# Editing a nanobody against a bacterial DUF1993 protein

The surface covered by this nanobody lay on a bacterial DUF1993 domain-containing protein. It comprised a short helix, the loops on either side of it, and part of a second helix from much later in the chain.

Target sequence: MAVTLYSGFVPVCVQLLTGLKTVLQKCEAHATEQKWDMAAVLNLRLYPDMFTLERQFRQVCNHALGAGRVAGVDLPSLPDQDNSFAEIQTRLDKTIDFLKGLKANQIDGKDDSPVTVTIGGQPQTLKAQNYLYHFAMLQVQFHATTAYDLIRHVGVPVGKRDYLGPRPTN

Starting nanobody (VHH): DVQLQESGGGLVQAGGSLRLSCAASGSVSSFLIMGWWRQAPGKEREFVARIFGQALPSLADSVKGRFTISIDSAENTLALQMNRLKPEDTAVYYCFARGRGSYWGQGTQVTVSS

Predicted complex (target, then binder):
């Protein structure tokens, strides 16, 4: 079967978020071994005007939850900020659980349906396919890669296989 | 236009200690990375130690266990504590900082005699 509006987004995000749980776990393990200040790790930035590591993870989750906007369901209530590795893991878990609870029939067929989202502080209405694939997925990938690269850059022993997560079996 | 100024270099006998300091014209908390590199005569500049976000130190294998890198917020300085010095540590030591740009100090000479 060809890629659908659901199958090109939801299971892909679940796979990536699962990989990010591993990346974050390895980051915490390494920071513990090195006796690093955990708050300082979470506040690292790749460049001064880029988001902190903690916020990079939060942005991945926020954009992945966009599938729920297309499905027309209530999004999970999540804190505005995480202050620990455990809280970020909880956000990742809740985001994964939410996505796994979505059904293909809640999303498929809605390609041209309007979705209203706030972008840059302004409400915008987009076709669902444009929202998911020309905005949300790009944002998911940007923030996930930035988080991975920052973690790798400071010397945490993670690799691309961690980032990619569990591949589908065939 | 960040300026970095090293101090604390000098002559010391093998097994001795020195503490290098690097003063910055701006706040040390504004940098993503600060660190120390060194250059021995006839060799290329080599990494010694760096600290990410004022709290995540990383050191070259050749100095692990002997050197410690830290930020002194009260004095607005980066420090390198060098213990159990060896003649092989003889070099000019350069302070490095990265924020919106990359900045180097002029260097301070460390000489370790046998």

All structures and binding effects described here were computed, and only experiments could confirm them.

In the starting model, the binder's CDR2 placed Leu56 against target Trp36, Ala40, Val41 and Leu44, and Phe52 against target Val154. Leu32 in CDR1 and Arg100 in CDR3 met the target loop around Tyr47. In each round, a script edited the best design so far, called the baseline.

## Round 1: L32S

Binder Leu32, which rested against target Arg45, Tyr47 and Pro48, was changed to serine. Predicted affinity fell, and the starting design remained the baseline. The variant could not be placed reliably on the target. A small, polar serine probably could not cover the tyrosine and proline rings as leucine had.

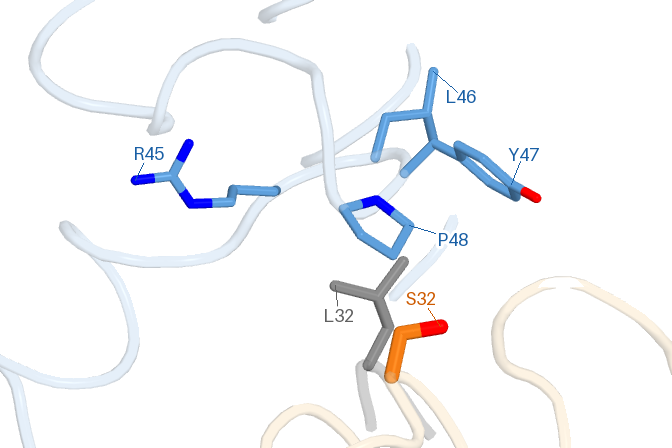
L32S beside target Arg45, Leu46, Tyr47 and Pro48, with the old side chain in gray, the new one in orange and target residues in blue. Dashes in these pictures mark polar contacts in a single prediction; the text counts only contacts that most of the models share.

## Round 2: G53N

Gly53 in CDR2 only grazed target Ala40 and Leu44. With asparagine in its place, the modelled interface improved, and G53N entered the baseline. Asn53 formed a hydrogen bond to the backbone of target Ala40 and lay against Leu44. Its amide apparently reached a polar group that glycine, having no side chain, had left unused.

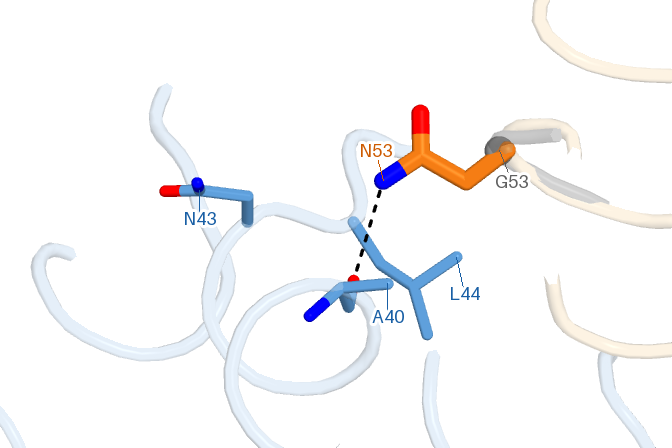
G53N with target Ala40, Asn43 and Leu44.

## Round 3: N53T/P57W

Two CDR2 residues were changed: Asn53, bonded to target Ala40, became threonine, and Pro57, whose backbone hydrogen-bonded to target Trp36, became tryptophan. Predicted affinity fell sharply, and both edits were dropped. No dependable binding geometry emerged. Threonine may have been too short to keep the bond, or losing the rigid proline may have loosened the loop, but the two effects could not be separated.

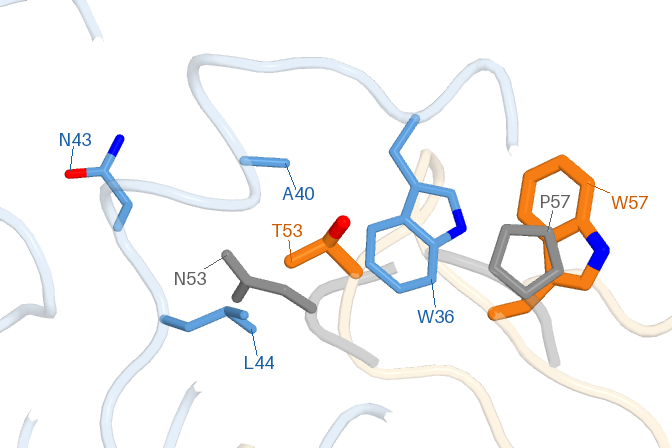
N53T/P57W with target Trp36, Ala40, Asn43 and Leu44.

## Round 4: F52Y/G99S

Binder Phe52, now in contact with target His153 and Val154, became tyrosine, while CDR3 Gly99, at the fringe of target Tyr47 and Pro48, became serine. The pair underperformed the baseline by a wide margin in silico and was discarded. Its position on the target was uncertain. Each edit added a hydroxyl, which is costly to bury without a partner, and either could have been responsible.

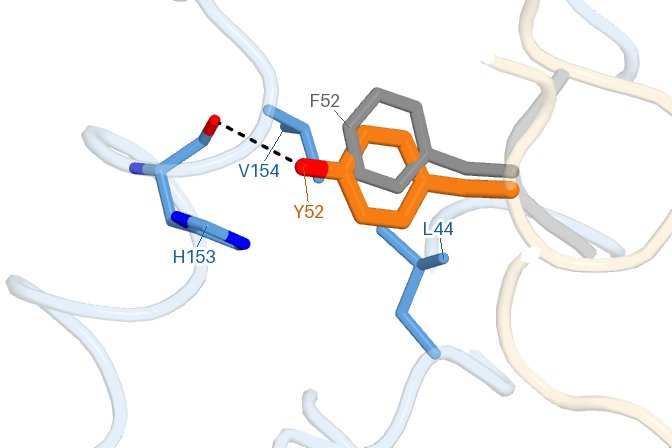
F52Y with target Leu44, His153 and Val154.

## Round 5: A55K/R98Y

Ala55 in CDR2 lightly brushed target Trp36, Asp37 and Ala40, and Arg98 in CDR3 just reached target Tyr47. Replacing them with lysine and tyrosine, respectively, was expected to reduce affinity greatly, so the baseline stood. Although a lysine might seem a natural partner for target Asp37, there was no credible complex in which to look for a salt bridge. The faint original contacts did not explain the loss.

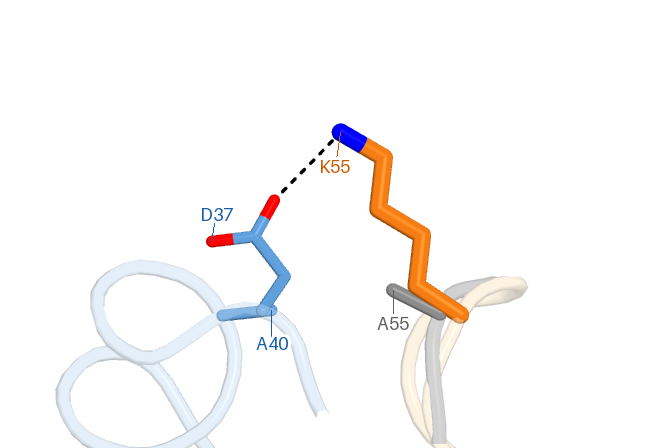
A55K with target Asp37 and Ala40.

## Round 6: R100I

Binder Arg100 hydrogen-bonded through its backbone to target Tyr47 and leaned on Pro48. When it became isoleucine, predicted affinity decreased steeply, and arginine was kept. The variant found no well-defined placement. A backbone bond can still depend on the side chain, and isoleucine's branch next to the main chain may have disturbed the required geometry.

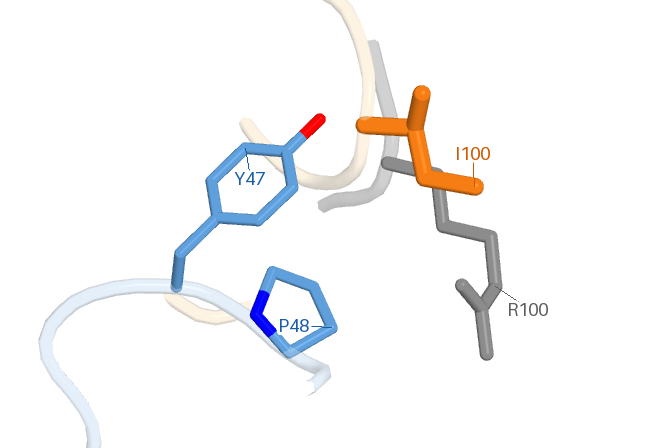
R100I with target Tyr47 and Pro48.

## Round 7: R98F/R100M

Phenylalanine replaced binder Arg98, with its marginal contact to target Tyr47, and methionine replaced binder Arg100, which engaged target Tyr47 and Pro48. The modelled interface deteriorated severely, and neither edit was retained. New contacts could not be assigned with confidence. Exchanging two charged residues for hydrophobic ones may have altered the shape of CDR3, though neither edit was tested alone.

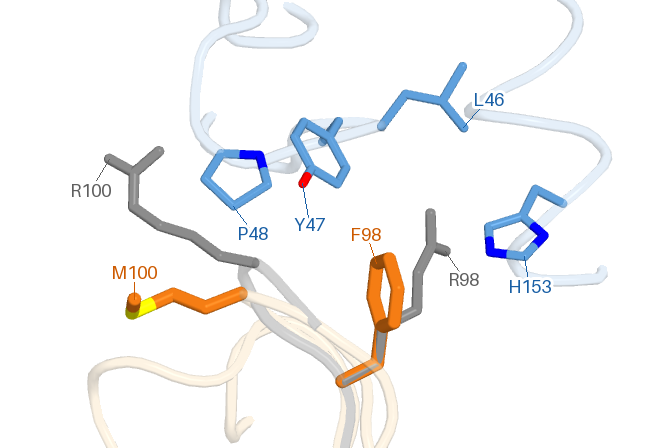
R98F/R100M superimposed on the baseline pose, with target Leu46, Tyr47, Pro48 and His153.

## Round 8: R100Y

Binder Arg100, still bonded to target Tyr47 and touching Pro48, was changed to tyrosine. Predicted affinity rose, and the baseline became G53N/R100Y. Tyr100 kept the backbone bond and packed against both target Tyr47 and Pro48. A flat aromatic ring plausibly suited these two cyclic side chains. Like arginine, and unlike isoleucine, tyrosine is also unbranched at its first side-chain carbon.

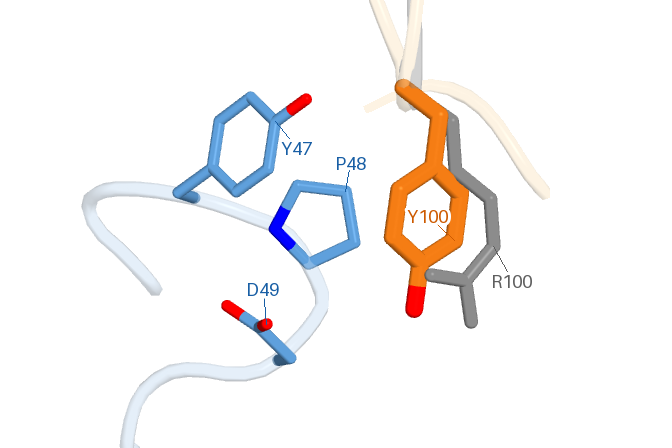
R100Y with target Tyr47, Pro48 and Asp49.

## Round 9: L56V/R98H

Binder Leu56, nestled among target Trp36, Ala40, Val41 and Leu44, was shortened to valine, and binder Arg98, on the edge of target Tyr47, became histidine. Predicted affinity decreased greatly, leaving the baseline unchanged. Val56 still met target Trp36, Ala40 and Val41 but no longer packed against Leu44, while His98 remained peripheral. Poorer filling of the hydrophobic patch was a likely cause, although R98H may have contributed.

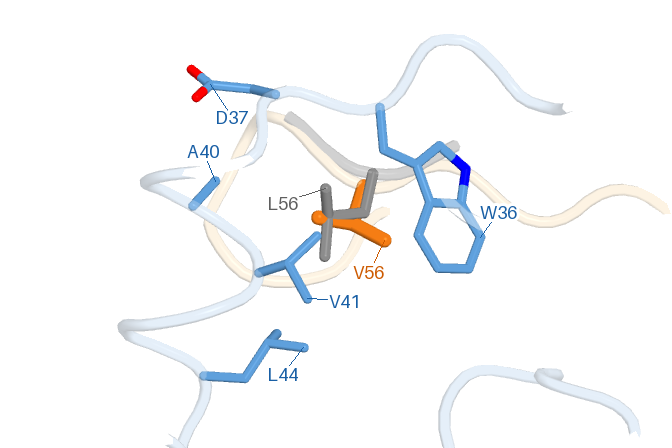
L56V with target Trp36, Asp37, Ala40, Val41 and Leu44.

## Round 10: L32Q/L56W

Binder Leu32, lying on target Tyr47 and Pro48, became glutamine, and binder Leu56, on the patch around target Trp36, became tryptophan. The variant heavily underperformed in silico and was set aside. It had no trustworthy bound arrangement. Glutamine may have been too polar for the first site, or tryptophan too bulky for the second.

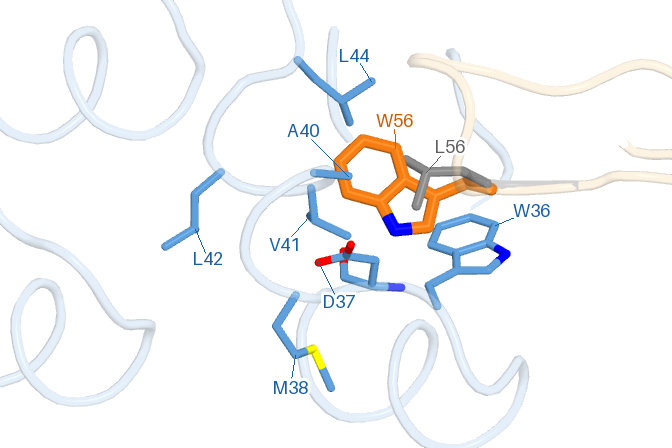
L56W superimposed on the baseline pose, with target Trp36, Asp37, Met38, Ala40, Val41, Leu42 and Leu44.

## Round 11: N53S

Serine replaced binder Asn53, the hydrogen-bond partner of the target Ala40 backbone. This edit was expected to reduce affinity, so asparagine stayed. Ser53 lost the bond and made only glancing contact with target Leu44. Together with the earlier glycine, this suggested that the position needed reach as well as polarity.

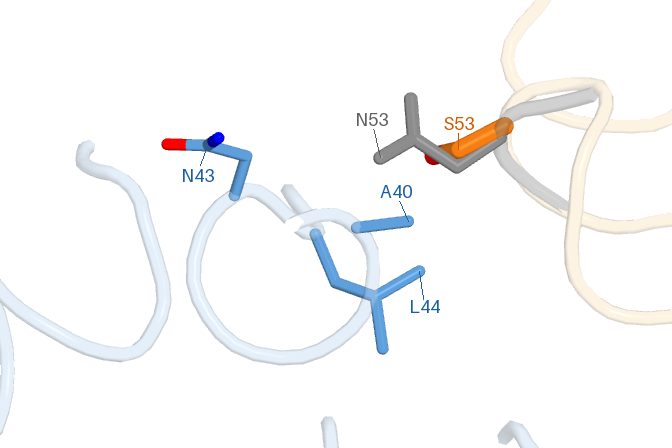
N53S with target Ala40, Asn43 and Leu44.

## Round 12: F52V

Binder Phe52, which covered target His153 and Val154, was changed to valine. The modelled interface deteriorated greatly, and the edit was rejected. No convincing complex was obtained. Hydrophobicity alone seemed insufficient, perhaps because valine lacked the length and broad face of the phenyl ring.

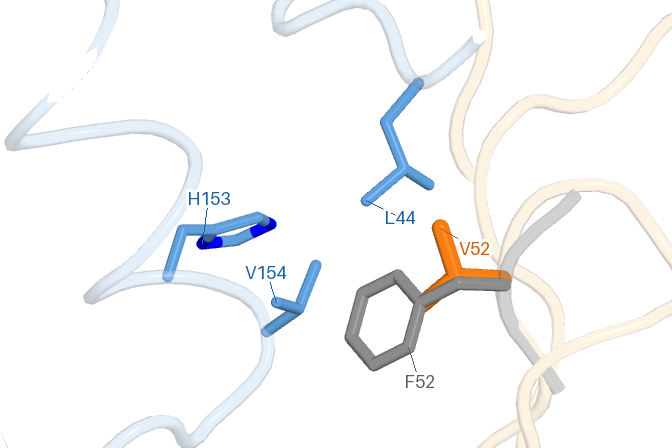
F52V with target Leu44, His153 and Val154.

## Round 13: F31L/I33E

In CDR1, Phe31 had no persistent target contact and became leucine, while Ile33 skimmed target His153 and became glutamate. Predicted affinity increased, and both edits joined the baseline.

Leu31 and Glu33 touched the target no more than their predecessors had, and the gains appeared elsewhere. Binder Phe52 now also packed against target Leu44, and binder Arg98 hydrogen-bonded to target His153 and the backbone of Leu46. The negative Glu33 may have steered the positive Arg98 into position, but the benefit could not be assigned to either edit alone.

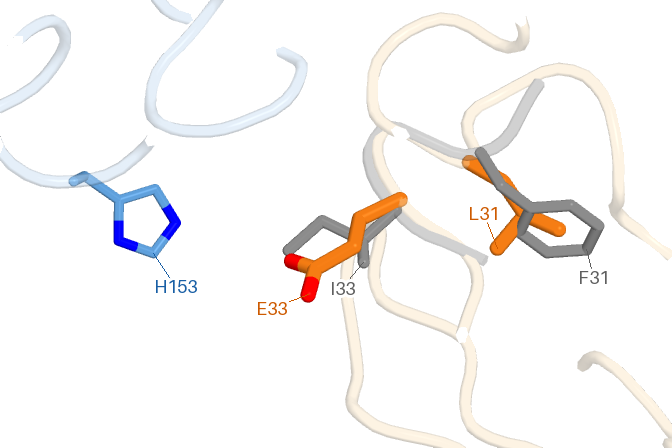
F31L/I33E with target His153.

## Round 14: F52Y/R98T

Binder Phe52, against target Leu44, His153 and Val154, became tyrosine, and binder Arg98, newly bonded to target Leu46 and His153, became threonine. Predicted affinity fell, and the baseline was retained. Tyr52 packed only against target Val154, and Thr98 made no lasting contact. Packing was also lost between binder Leu32 and target Arg45, and between binder Asn53 and target Leu44. Threonine was probably too short to replace arginine's bonds, and the added hydroxyl may have displaced the ring.

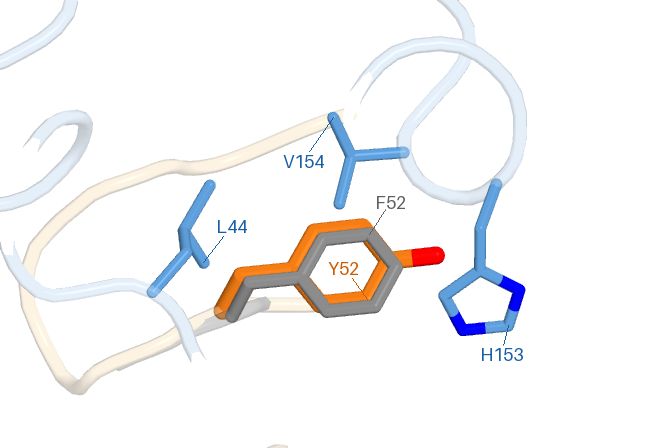
F52Y beside target Leu44, His153 and Val154.

## Round 15: L56F/Y100K

Phenylalanine replaced binder Leu56, which contacted target Trp36, Asp37, Ala40, Val41 and Leu44, and lysine replaced binder Tyr100, which held target Tyr47 and Pro48. The pair was expected to reduce affinity substantially and was not carried forward. Its binding mode was unresolved. Crowding at binder position 56, loss of ring packing at position 100, or both could have accounted for this.

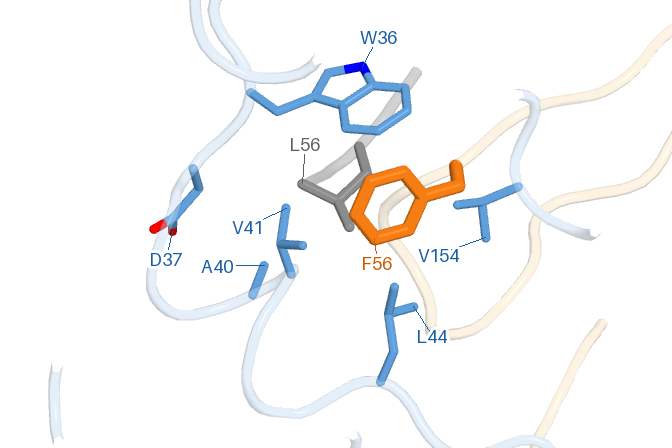
L56F with target Trp36, Asp37, Ala40, Val41, Leu44 and Val154.

## The resulting design: F31L/I33E/G53N/R100Y

The best design combined the edits of rounds 2, 8 and 13. It far outperformed the starting nanobody in silico, although confidence in its modelled interface was only moderate.

Final sequence: DVQLQESGGGLVQAGGSLRLSCAASGSVSSLLEMGWWRQAPGKEREFVARIFNQALPSLADSVKGRFTISIDSAENTLALQMNRLKPEDTAVYYCFARGYGSYWGQGTQVTVSS

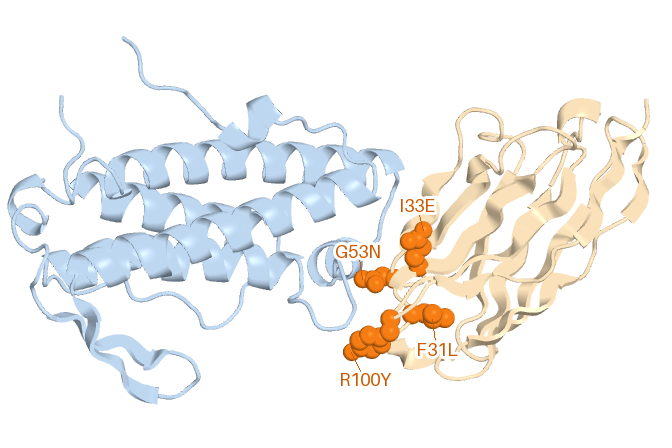
The whole complex, with the target in pale blue, the binder in pale orange and the F31L/I33E/G53N/R100Y side chains as orange spheres.

## What this target wants from a binder

The predictions favored closely fitted hydrophobic side chains at three binder positions. Leu56 covered the patch around target Trp36, Val41 and Leu44, Phe52 spanned target Leu44, His153 and Val154, and Leu32 lay on target Arg45, Tyr47 and Pro48. At binder position 100 they favored tyrosine, which joined ring packing to a backbone bond with target Tyr47.

Around this packing, the models favored polar side chains long enough to reach the target's main chain. In the final design, binder Asn53 bonded to the backbone of target Ala40 and Asn43. With Leu31 and Glu33 present in CDR1, binder Arg98 bonded to target His153 and the Leu46 backbone. Binder Pro57 added a bond from its own backbone to target Trp36.

Single edits argued against serine at binder positions 32 and 53, valine at 52 and isoleucine at 100. Resizing Leu56, adding a hydroxyl to Phe52, and replacing Pro57 or Arg98 were also disfavored, but these warnings were less certain because each change was tested only alongside another edit.